Nanobody recognition of a bacterial DUF2255 family protein

The target is a bacterial protein of the DUF2255 family. Its site spans a strand carrying E62 to L65, the following loop with R66 to D68, a helix bearing F41 and Q45, and nearby strand residues V33, I99 and H104.

Target sequence: MEVVELHTQDEKGETVTTRLWIVDDEGYQYLRVGADGSGWFSRLQANGSFEMTRDGVTARYETVLRRDKSDRINDLMQVKYTWGDSLIGTLVGSREKSIPIELHPLS

Starting nanobody: QVQLQESGGGLVQAGGSLRLSCAVSGISISNYYMYWYRQAPGKQRELVAIITNFGRRIYADSAKGRFTISRDNTKNTVYLQMDNLKPEDTAVYYCNADTVYSNYWGQGTQVTVSS

Numbering is sequential along each chain, with no antibody scheme applied. All structures and effects on binding are computed rather than measured. Each round mutates the template, the best nanobody so far.

Round 1 makes T99->N and V100->I in CDR3. T99 only brushes the target, while V100 lies against target V33, F41, L65 and I99. The variant's affinity is estimated to be higher than the starting design's, and it becomes the template. N99 remains peripheral. I100 keeps a backbone hydrogen bond to target R67, and its extra carbon may fill the hydrophobic patch better, though neither mutation is isolated.

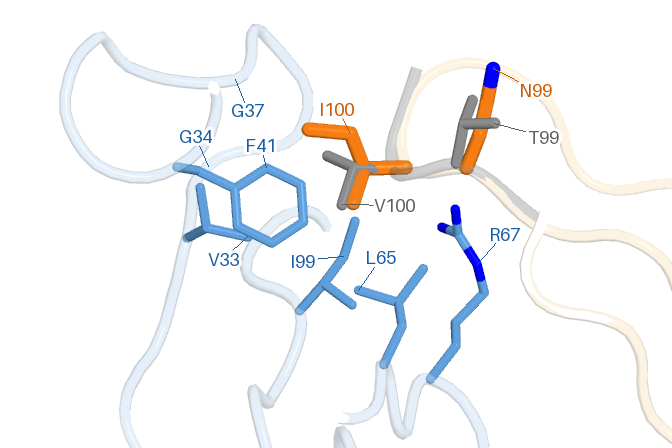
V100->I and T99->N near target F41, L65 and I99, with old side chains gray, new ones orange and target residues blue. Here and below, any dashes link polar atoms that lie close in one sampled model; a bond that most other predictions lack is treated as absent in the text.

Round 2 combines F54->V in CDR2, where the ring rests on target Q45 and G48, with N99->L at the periphery and I100->V on the hydrophobic patch. Predicted affinity turns out much lower. V54 makes no lasting contact and V100 loses target I99, suggesting that both valines are too short.

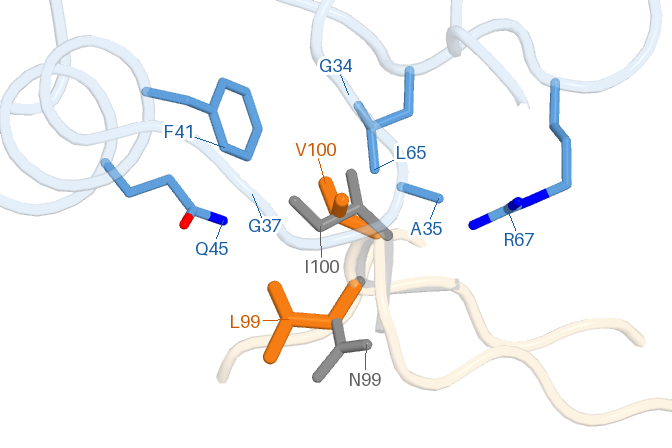
I100->V and N99->L near target F41, Q45 and L65.

Round 3 makes Y35->D in CDR1 and I50->F in CDR2. Y35 hydrogen-bonds to the backbone of target L65, and I50 touches target V64. With these mutations, the modelled complex is far weaker. No reliable pose emerges, so contacts cannot explain the loss.

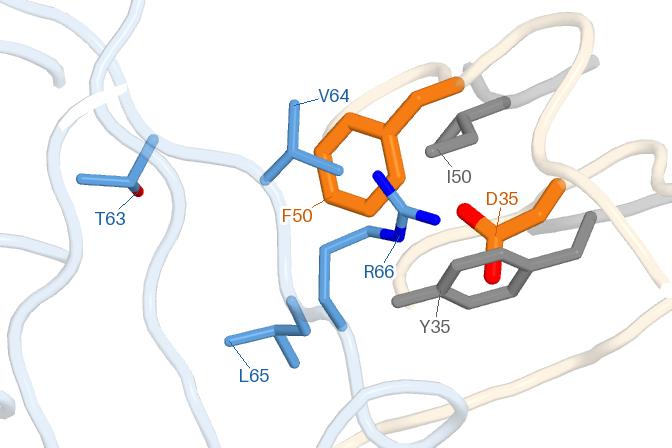
I50->F and Y35->D near target V64 and L65.

Round 4 makes R56->K and I58->V in CDR2. R56 forms a salt bridge with target E62 and touches H104, while I58 meets target V64 and H104. Affinity is estimated to exceed the template's, and both mutations are carried forward. K56 preserves the bridge and V58 still touches H104. Smaller side chains may fit more easily, but no new contact explains the gain.

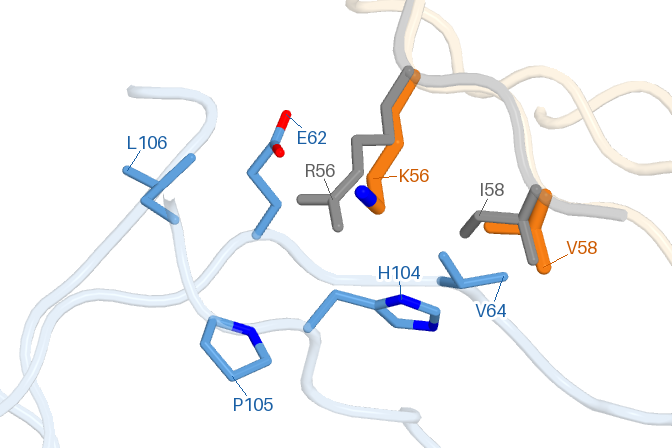
R56->K and I58->V near target E62, V64 and H104.

Round 5 pairs Y33->F with Y35->D in CDR1. Y33 hydrogen-bonds to target Q45 and T63 and covers V64 and L65, whose backbone Y35 engages. Computed affinity comes out much lower. F33 still packs but lacks the hydroxyl, and D35 has no stable partner, probably because aspartate cannot match tyrosine's reach.

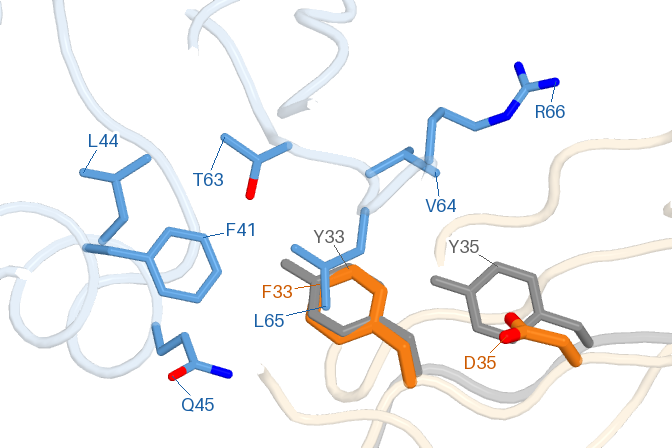
Y33->F and Y35->D near target Q45, T63 and L65.

Round 6 makes F54->Q and I100->W. F54 lies on target Q45, N47 and G48, and I100 on the patch around target F41. The resulting complex is predicted to be far weaker. W100 spreads onto target A35 and G37, but Q54 loses contact. Either the missing phenyl ring or crowding by tryptophan could be responsible.

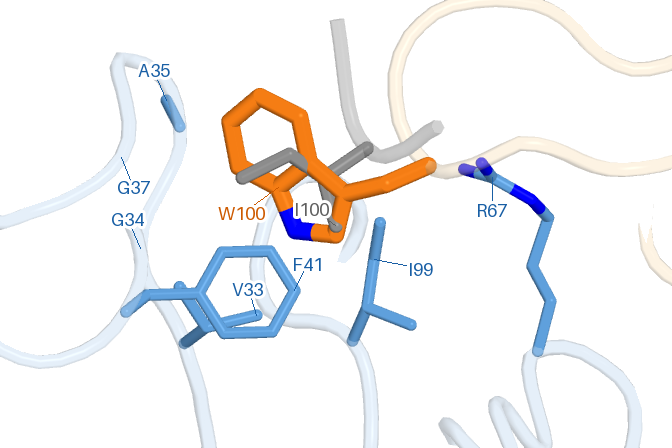
I100->W near target A35, G37, F41 and I99.

Round 7 makes F54->W, at the contact with target Q45 to G48, and D98->T in CDR3, where aspartate touches target L65 and forms a salt bridge with R67. Estimated affinity is well below the template's. W54 moves to target E62 and T63, while T98 hydrogen-bonds to R67 without a complementary charge. Neither seems to replace what it removes.

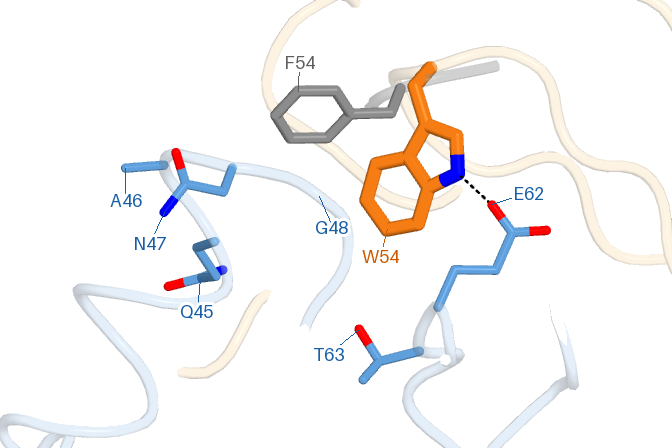
F54->W near target Q45, G48, E62 and T63.

Round 8 makes S30->N and Y33->T in CDR1 and S102->G in CDR3. Neither serine has a steady contact, whereas Y33 engages target Q45 and T63 to L65. Predicted affinity turns out higher, and all three enter the template. N30 and G102 stay clear of the target, T33 merely grazes target L65, and binder I50 gains target R66. Removing the ring may let neighbors settle closer, though the credit cannot be divided.

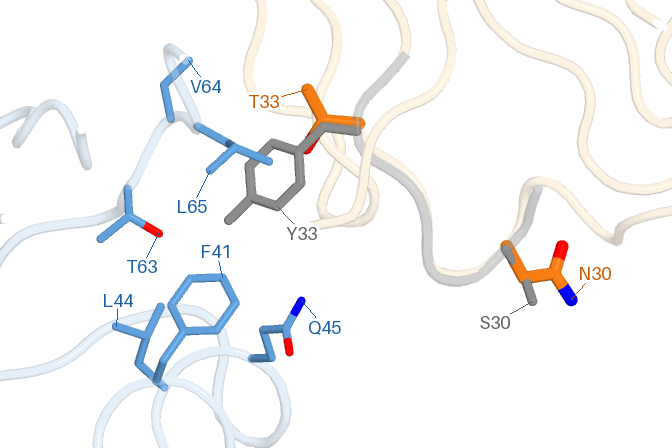
Y33->T and S30->N, shown with target Q45, T63 and L65.

Round 9 makes Y35->E, D98->E and Y101->F. The old residues contact the target's L65 backbone, R67 and G37, respectively. With these in place, the modelled complex is much weaker. E98 retains the salt bridge and F101 stays on G37, but E35 loses the hydrogen bond, and neither E98 nor binder I100 packs against L65. Charge pairing alone appears insufficient.

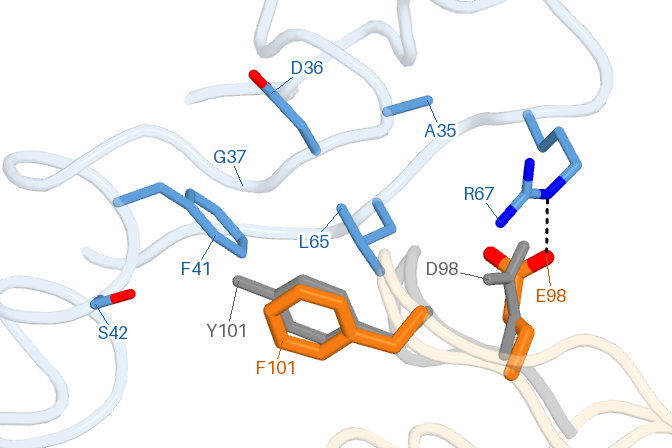
Y101->F and D98->E near target G37, L65 and R67.

Round 10 makes K56->P, D98->E and I100->S, altering the partners of target E62, R67 and the hydrophobic patch. Affinity is estimated to be far lower than the template's. The variant has no dependable pose. Proline removes a charge and serine removes nonpolar surface, and either could contribute.

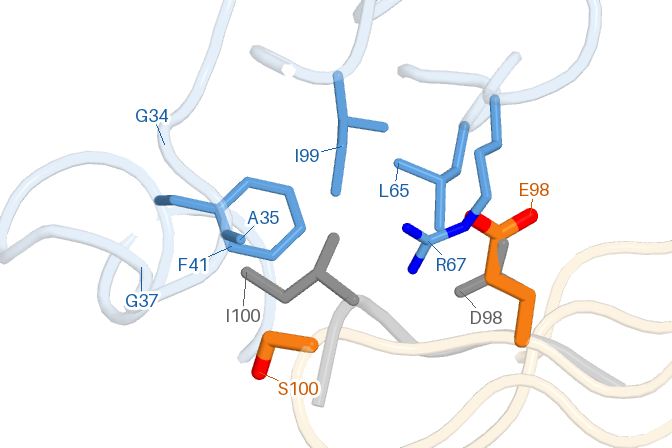
I100->S and D98->E overlaid on the template's pose, near target F41, L65 and R67.

Round 11 makes K56->R, opposite target E62 and H104, and N103->S in CDR3, where asparagine leans on target R67. Computed affinity turns out lower. R56 keeps the bridge and adds a hydrogen bond to the backbone of target P105, while S103 scarcely reaches R67. That lost packing may matter, or lysine may fit better, consistent with round 4.

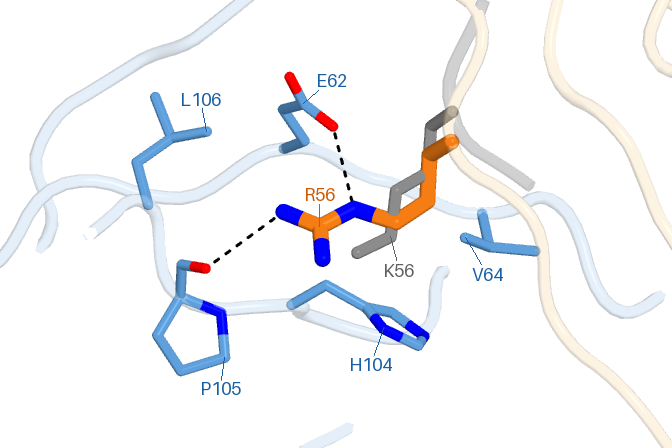
K56->R near target E62, H104 and P105.

Round 12 makes K56->N and N99->H. K56 pairs with target E62, and N99 skims target F41, Q45 and L65. The complex is predicted to be far weaker. No pose is trustworthy enough to show why, although neutral asparagine cannot form the salt bridge.

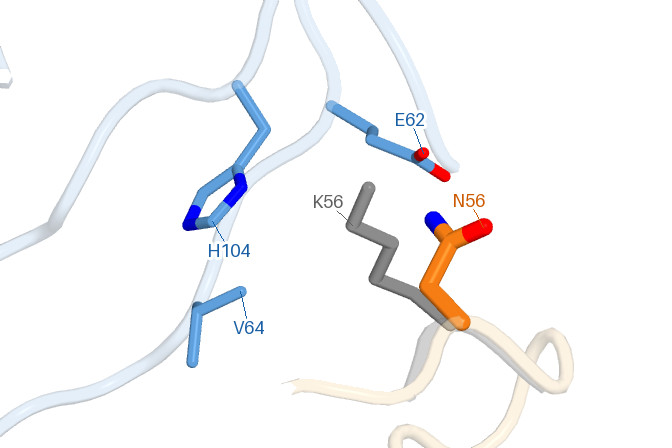
K56->N overlaid on the template's pose, near target E62 and H104.

Round 13 makes Y35->I, I50->Y and D98->F. Y35 bonds to the target's L65 backbone, I50 touches target V64 and R66, and D98 pairs with target R67. Estimated affinity falls far below the template's. Again the pose is uncertain, though chemically the variant gives up both a hydrogen-bonding hydroxyl at 35 and the charge facing R67.

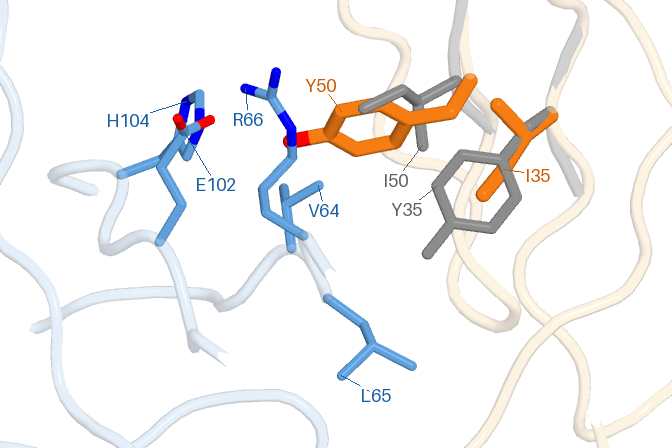
I50->Y and Y35->I overlaid on the template's pose, near target V64, L65 and R66.

Round 14 makes F54->I, K56->L and V58->I in CDR2. The old residues meet the target around G48, at E62, and at V64 and H104, respectively. Predicted affinity comes out much lower. I58 keeps the same partners, but I54 and L56 both lie against E62. Surrounding a carboxylate with hydrocarbon in place of a countercharge is probably costly.

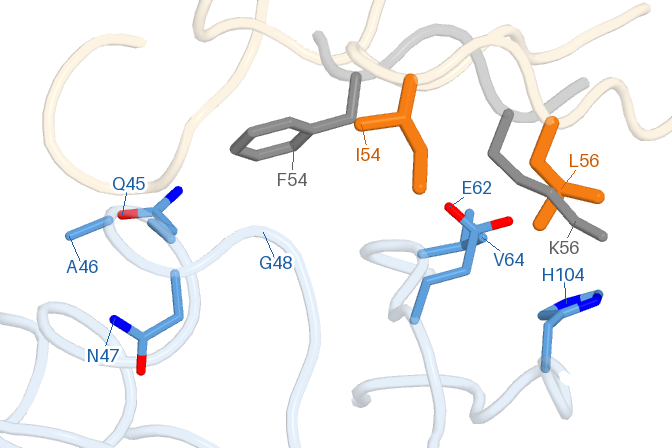
K56->L and F54->I near target G48, E62 and H104.

Round 15 makes Y35->I and I50->Y, changing the contacts with target V64 to R66 while leaving binder D98 intact. With this pair, the modelled complex is far weaker, even without the D98->F of round 13. I35 loses contact, Y50 hydrogen-bonds to target E102 and H104, and the nanobody shifts, pulling its Y37 off target D68 and its F54 off target Q45 and N47. The new bonds apparently do not compensate.

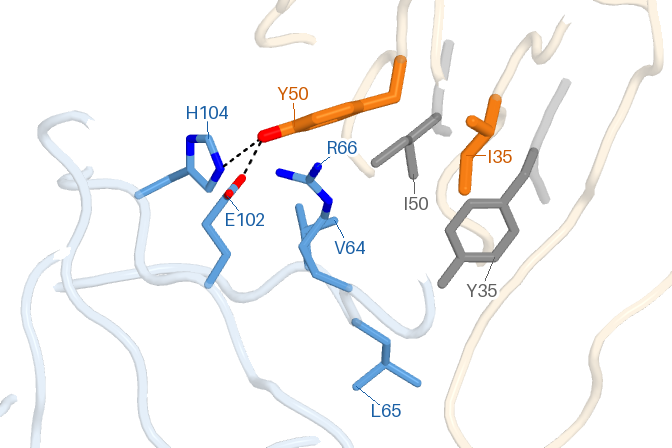
I50->Y and Y35->I near target V64, E102 and H104.

Round 16 makes T33->Y and K56->S. T33 grazes target L65, and K56 pairs with target E62. Affinity is estimated to be lower than the template's. Y33 regains hydrogen bonds to target T63, and S56 bonds to E62 without a charge, while binder I50 loses target R66. Both the returning bulk and the missing salt bridge are plausible causes.

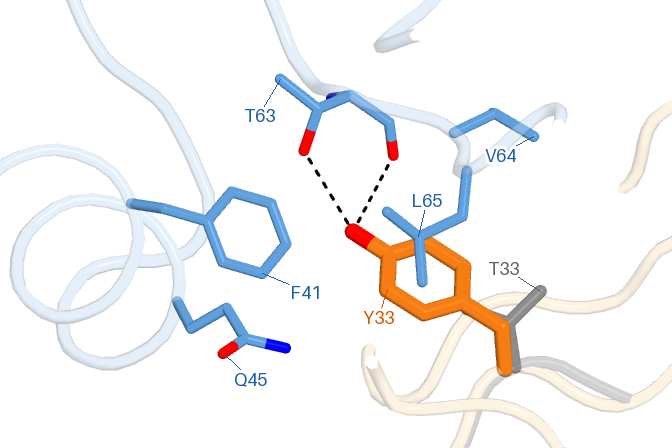
T33->Y near target T63, V64 and L65.

The best design is that of round 8, with a confidently modelled interface and predicted binding far stronger than at the start. It carries S30->N, Y33->T, R56->K, I58->V, T99->N, V100->I and S102->G.

Final nanobody: QVQLQESGGGLVQAGGSLRLSCAVSGISINNYTMYWYRQAPGKQRELVAIITNFGKRVYADSAKGRFTISRDNTKNTVYLQMDNLKPEDTAVYYCNADNIYGNYWGQGTQVTVSS

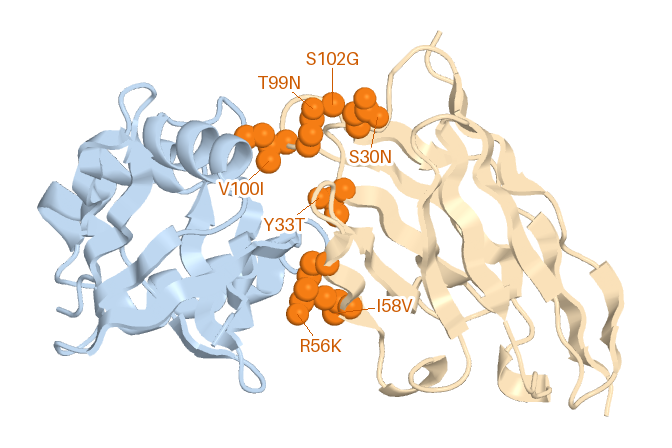
The whole final complex, with the target pale blue, the nanobody pale orange and side chains that differ from the start as orange spheres.

The predictions favor a binder with a medium-sized hydrophobe, I100, on target V33, F41, L65 and I99, together with charge partners: K56 for target E62 and D98 for target R67. They also favor Y35 reaching the target's L65 backbone, F54 lying on target Q45, N47 and G48, and compact I50 and V58 over target V64. Binder Y37, Y101 and N103 complete the rim at target D68, G37 and R67, while position 33 can be small.

The changes to avoid, according to these predictions, are replacing Y35 or F54, placing an aromatic ring at 50, and removing the charge at 56 or 98. Because mutations always come in groups, each preference is an inference. Extra contacts alone do not ensure a gain, as variants that add hydrogen bonds while disturbing these anchors are predicted to bind more weakly.